# Tuning a nanobody against a Rheinheimera DUF4440 protein

The target is a DUF4440 domain-containing protein from Rheinheimera: MHTDIIKQQLIALEQLLVQPATRLSVELLNRHLADDFYEIAATGRCFGKADVLERLPTETPPVITQQDFNCNFLADGLAQLTYRATIQRAENESSSYSVRSSLYRYDGEKWQMVFHQGTACEPFDVAEYEAMQEKIELLEELRMAEEQLNAGAGVSNNDARAQVLARINALK

The starting nanobody, numbered sequentially along its chain: QVQLQESGGGLVQAGGSLRLSCAASGSISSNSFVTWYRQAPGKQREWVATMWPLGQKDYASSVEGRFTLSRDNAKNTVYLQMNSLKPEDTAVYYCNLFRGQRSYWGQGTQVTVSS

All structures and outcomes here come from computational predictions of the interface, not from measurements.

## 1. Asp58 and Gln101

How would threonine in place of Asp58 and asparagine in place of Gln101 alter the binder's engagement? They strengthen predicted engagement, and this variant becomes the parent, the design that further changes build on.

Thr58 gives up the aspartate's contact with target Arg31. Asn101, in CDR3, still rests against target Thr65 and hydrogen-bonds to the Gln66 backbone, while binder Phe33 gains target Gln15. Neither change can be credited alone.

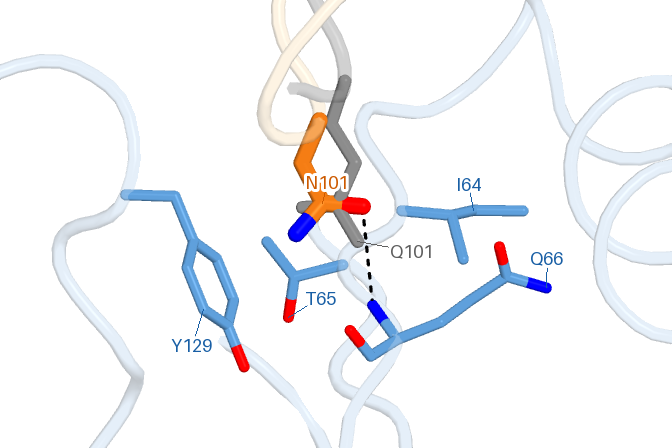
Asparagine (orange) in place of Gln101 (gray), with target Thr65 and Gln66 among the blue residues. Here and below, any dashes link polar atoms that lie close in one sampled model; the text counts only contacts that most of the models share.

## 2. Ser27 and Asn96

What's the verdict on aspartate in place of Ser27 and lysine in place of Asn96? Unfavourable, with far weaker predicted binding.

In the parent, Ser27 has no stable contact and Asn96 only grazes target Gln19. The variant cannot be placed reliably on the target, so the cause stays unclear.

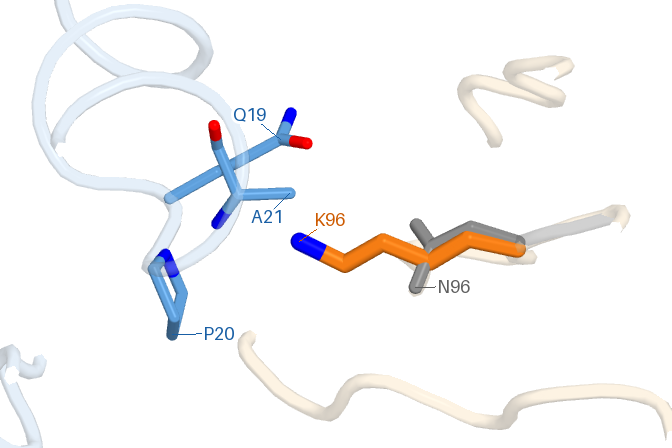
Lysine in place of Asn96, overlaid on the parent's pose beside target Gln19, Pro20 and Ala21.

## 3. Tyr104

True or false: with tryptophan in place of Tyr104, the nanobody binds about as well as the parent? False; it is predicted to bind worse.

The CDR3 tyrosine lies against target Glu130 and hydrogen-bonds to it. Tryptophan, bulkier and lacking the hydroxyl, finds no lasting partner. The binder shifts, and its Phe33 loses target Gln15.

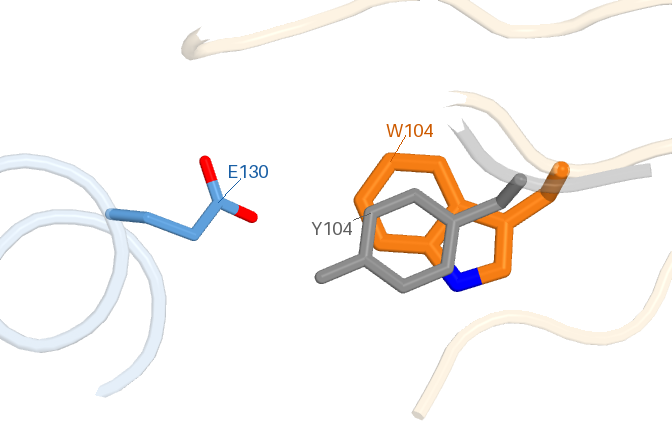
Tryptophan in place of Tyr104, with target Glu130.

## 4. Pro53

Does glutamate in place of Pro53 make a tighter or a looser binder? Looser, by prediction.

This CDR2 proline sits against target Ala12, whereas glutamate hydrogen-bonds to target Gln8. The binder moves, gaining contacts with target Ile5 and Gln15, but its Asn101 leaves target Thr65 and its Arg102 leaves target Glu130. The new bond apparently fails to repay that rearrangement.

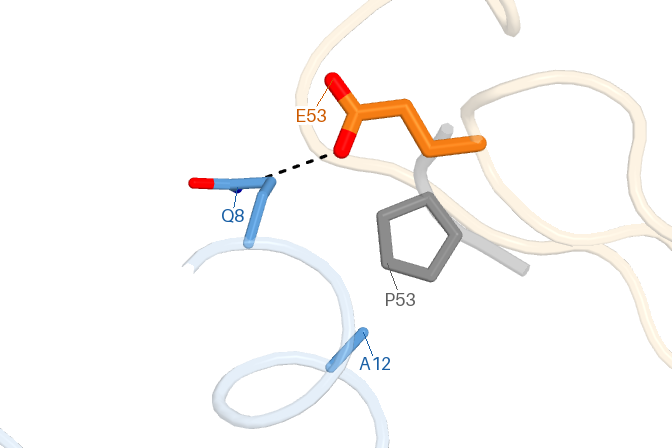
Glutamate in place of Pro53, with target Gln8 and Ala12.

## 5. Asn31 and Phe33

Do histidines in place of Asn31 and Phe33, both in CDR1, favour or disfavour binding? They strongly disfavour it in the model.

Asn31 has no firm partner in the parent, and His31 merely brushes target Glu140. His33 keeps target Ala12 and Leu16 and hydrogen-bonds to the Ala12 backbone, but loses Gln15. A polar ring may suit this largely nonpolar patch poorly, though the two changes cannot be separated.

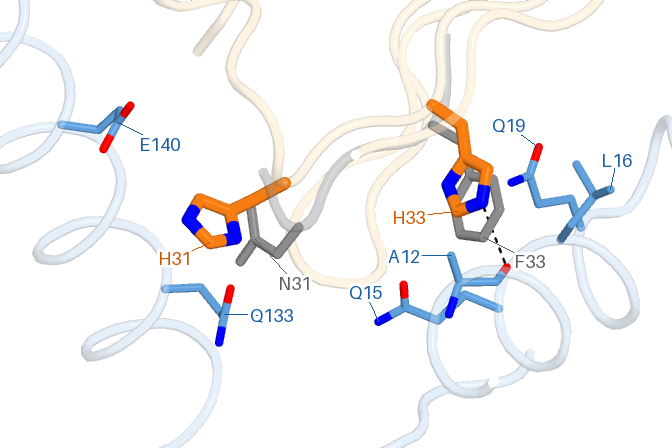
Histidines in place of Asn31 and Phe33, with target Ala12, Gln15, Leu16 and Glu140.

## 6. Thr58

Does tryptophan in place of Thr58 weaken binding? Yes, predicted binding falls sharply.

Where threonine makes no consistent contact, tryptophan reaches target Arg31 and Lys110. The binder shifts, picking up other contacts while its Trp52 loses target Ala12 and Leu16. The added bulk seems to pull CDR2 from a better position.

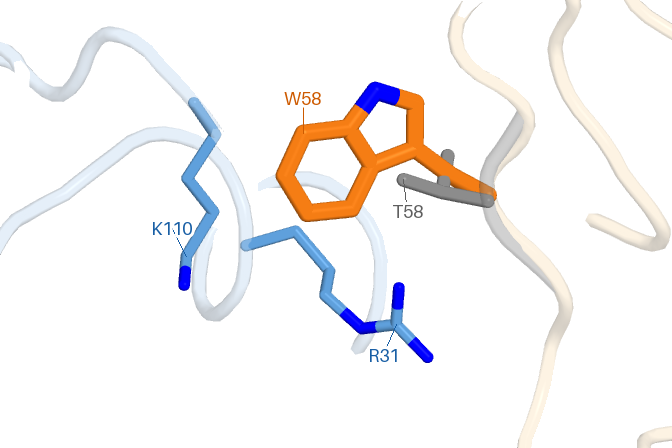
Tryptophan in place of Thr58 beside target Arg31 and Lys110, with the parent overlaid on the new pose.

## 7. Phe33

How would isoleucine in place of Phe33 affect engagement? It greatly weakens modelled engagement.

Isoleucine holds target Ala12 and Leu16 but, like histidine, misses Gln15. The pose moves, and binder Arg102 loses target Glu130. Being hydrophobic is apparently not enough here; the phenyl ring's reach and shape probably matter too.

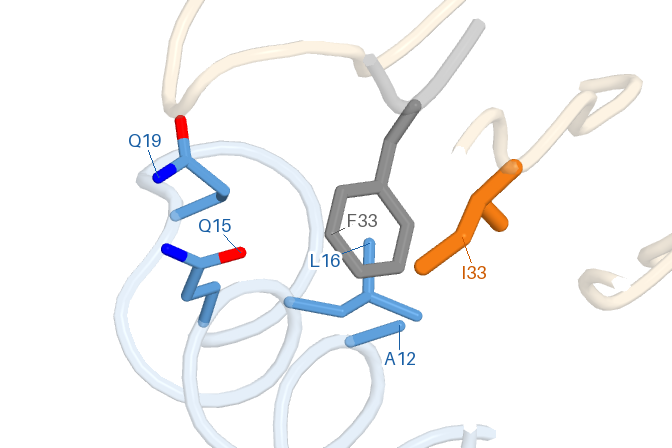
Isoleucine in place of Phe33, with target Ala12, Gln15, Leu16 and Gln19.

## 8. Tyr104

What's the verdict on phenylalanine in place of Tyr104? Unfavourable, with weaker computed binding.

Removing just the hydroxyl costs both the hydrogen bond and the packing with target Glu130, which binder Arg102 also lets go. Together with the tryptophan result, this suggests that the hydroxyl anchors the ring.

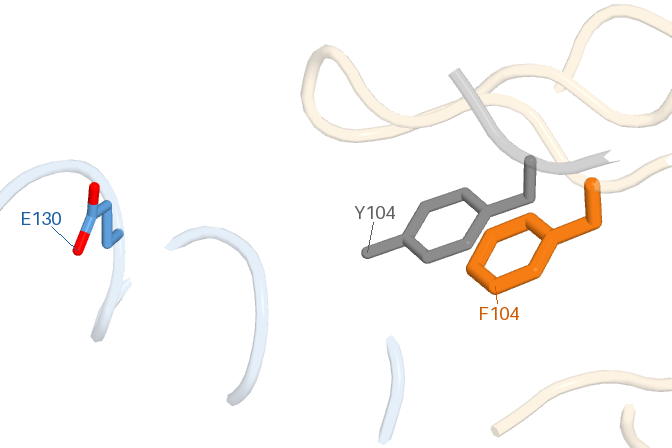
Phenylalanine in place of Tyr104, with target Glu130.

## 9. Ser29 and Pro53

True or false: aspartate in place of Ser29 and leucine in place of Pro53 leave binding about equal? False; predicted binding is far worse.

The parent's Ser29 has no regular partner, while Pro53 meets target Ala12. Losing proline's rigidity could unsettle CDR2, but with two changes and no trustworthy pose, that is a guess.

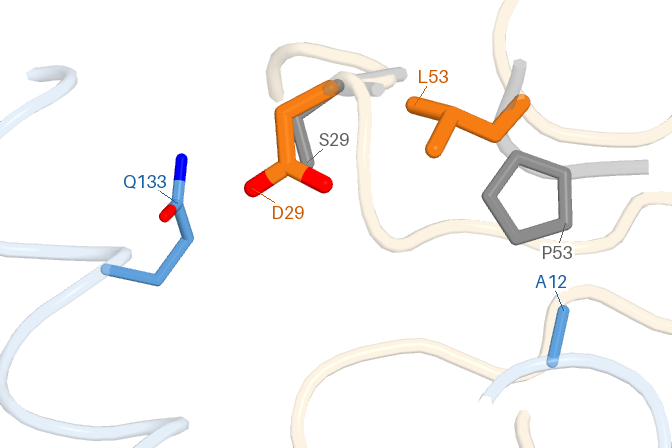
Leucine in place of Pro53 and aspartate in place of Ser29, overlaid on the parent's pose with target Ala12 and Gln133.

## 10. Ser29

Does glycine in place of Ser29 give a tighter or a looser binder? Tighter, in the prediction, and it becomes the parent.

Neither residue holds on to the target, so contacts do not explain the gain. Glycine may let CDR1 adopt a more comfortable backbone shape.

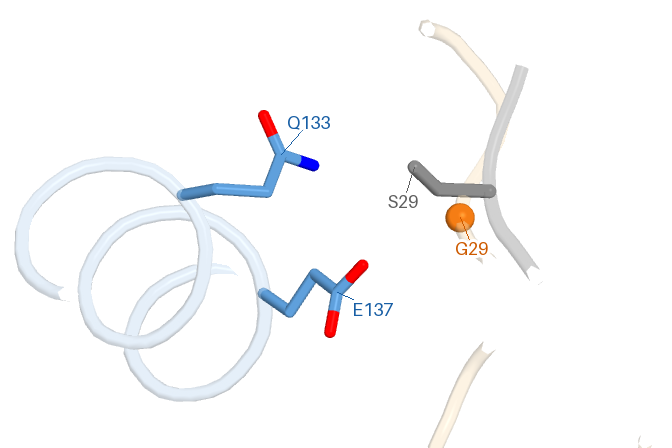
Glycine in place of Ser29, with target Gln133 and Glu137.

## 11. Trp52

Does phenylalanine in place of Trp52 favour or disfavour binding? It heavily disfavours predicted binding.

This CDR2 tryptophan spans target Ala12, Leu13, Leu16 and His32. The smaller ring misses His32, and binder Asn101 loses its hydrogen bond to target Gln66. Covering the whole patch may help seat the other loops.

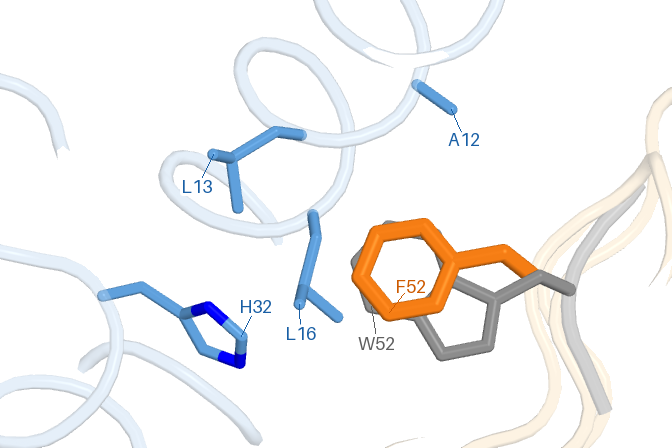
Phenylalanine in place of Trp52, with target Ala12, Leu13, Leu16 and His32.

## 12. Gly29 and Gly100

Do aspartate in place of Gly29 and glutamate in place of Gly100 weaken binding? Yes, the predicted loss is large.

Gly100, in CDR3, skims target Tyr129 and Glu130. Neither new side chain finds a stable contact, and the binder adopts a different pose. Repulsion from target Glu130 or lost glycine flexibility could be responsible.

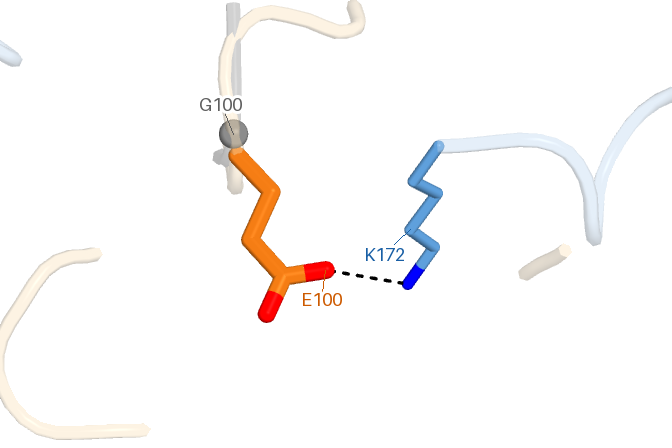
Glutamate in place of Gly100, with target Lys172 and the parent overlaid on the new pose.

## 13. Phe33 and Tyr104

How would tyrosine in place of Phe33 and valine in place of Tyr104 alter engagement? They are predicted to weaken it severely.

The parent uses Phe33 against target Ala12, Gln15 and Leu16, and Tyr104 against target Glu130. Valine cannot supply tyrosine's hydrogen bond, but no dependable pose emerges to show what either change does.

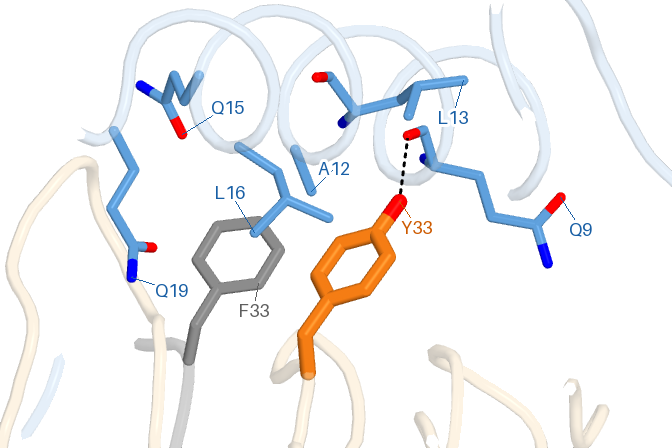
Tyrosine in place of Phe33, with target Ala12, Gln15, Leu16 and their neighbours.

## 14. Arg99

What's the verdict on lysine in place of Arg99? Neutral. Predicted binding is about the same, and the parent keeps arginine.

This CDR3 position trades a salt bridge with target Glu130 for one with Glu137. Either positive side chain seems able to find an acidic partner.

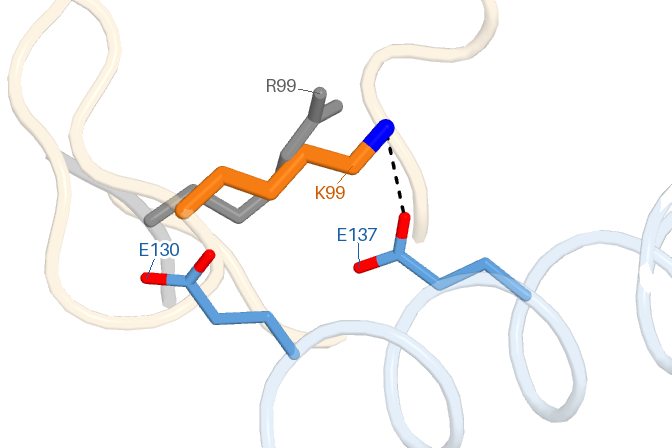
Lysine in place of Arg99, with target Glu130 and Glu137.

## 15. Trp52

True or false: a variant with leucine in place of Trp52 roughly matches the parent? False; it is expected to bind far worse.

Like phenylalanine, leucine keeps target Ala12, Leu13 and Leu16 but loses His32. Binder Thr58 picks up that histidine as the pose shifts, yet CDR3's hydrogen bonds to target Gln66 and Glu130 break. Tryptophan's breadth again looks important.

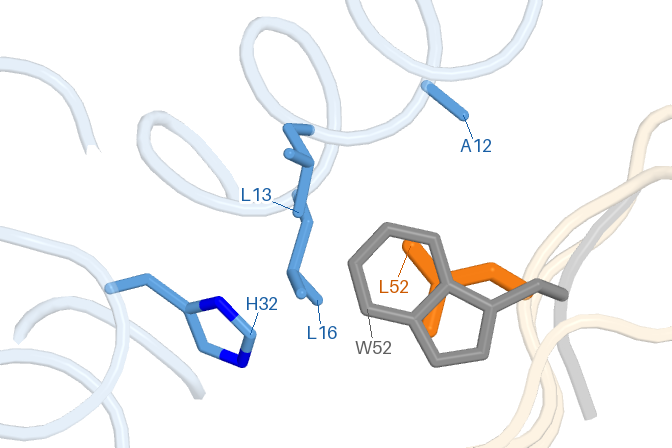
Leucine in place of Trp52, with target Ala12, Leu13, Leu16 and His32.

## 16. Phe98

Is the binder tighter or looser with tyrosine in place of Phe98? Tighter, as modelled, and the change is kept.

Both rings lie against target Gln19, so the contacts leave the gain unexplained. A hydroxyl may suit this polar neighbour of CDR3, though no new hydrogen bond appears.

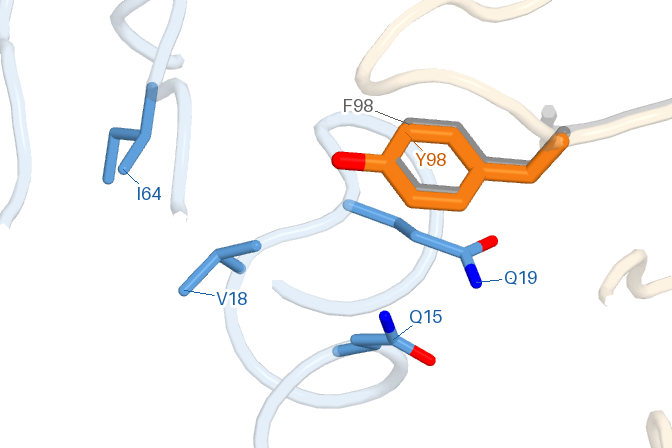
Tyrosine in place of Phe98, with target Gln15, Val18, Gln19 and Ile64.

## What this target wants

The best design carries Gly29, Thr58, Tyr98 and Asn101, and is predicted to bind far better than the start, with a confidently modelled interface.

Its sequence is: QVQLQESGGGLVQAGGSLRLSCAASGSIGSNSFVTWYRQAPGKQREWVATMWPLGQKTYASSVEGRFTLSRDNAKNTVYLQMNSLKPEDTAVYYCNLYRGNRSYWGQGTQVTVSS

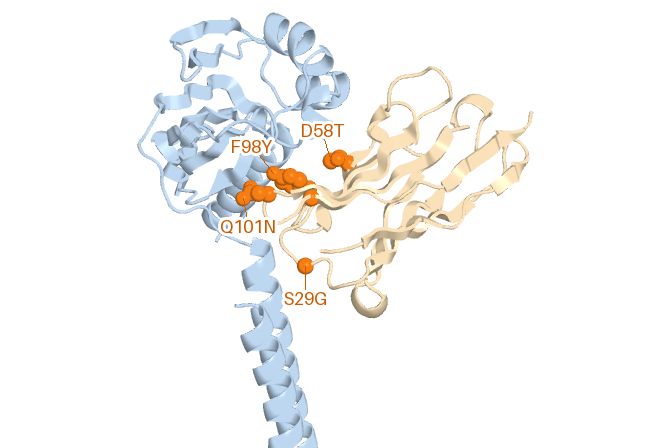
The final complex, with the target pale blue, the binder pale orange and side chains that differ from the start as orange spheres.

The predictions favour large, nonpolar rings on the target helix bearing Ala12 and Leu16: binder Trp52, which also reaches target His32, and binder Phe33, which reaches target Gln15. Nearby on the binder, they prefer compact Pro53, a small residue at 58 and glycine at 29.

In CDR3 they favour Tyr104's hydroxyl facing target Glu130 and Tyr98 against target Gln19, and accept either arginine or lysine at 99. Binder Asn101 offers an amide to the target's Gln66 backbone. Binder Tyr37 and Trp105 meet target Ala21, while binder Trp47, Tyr59 and Ser61 engage the target helix bearing Glu27 and Arg31, although no trial tests these positions.

The predictions argue against shrinking the binder's Trp52 or Phe33, removing its Tyr104 hydroxyl, or chasing new contacts at 53 and 58 that displace those already in place.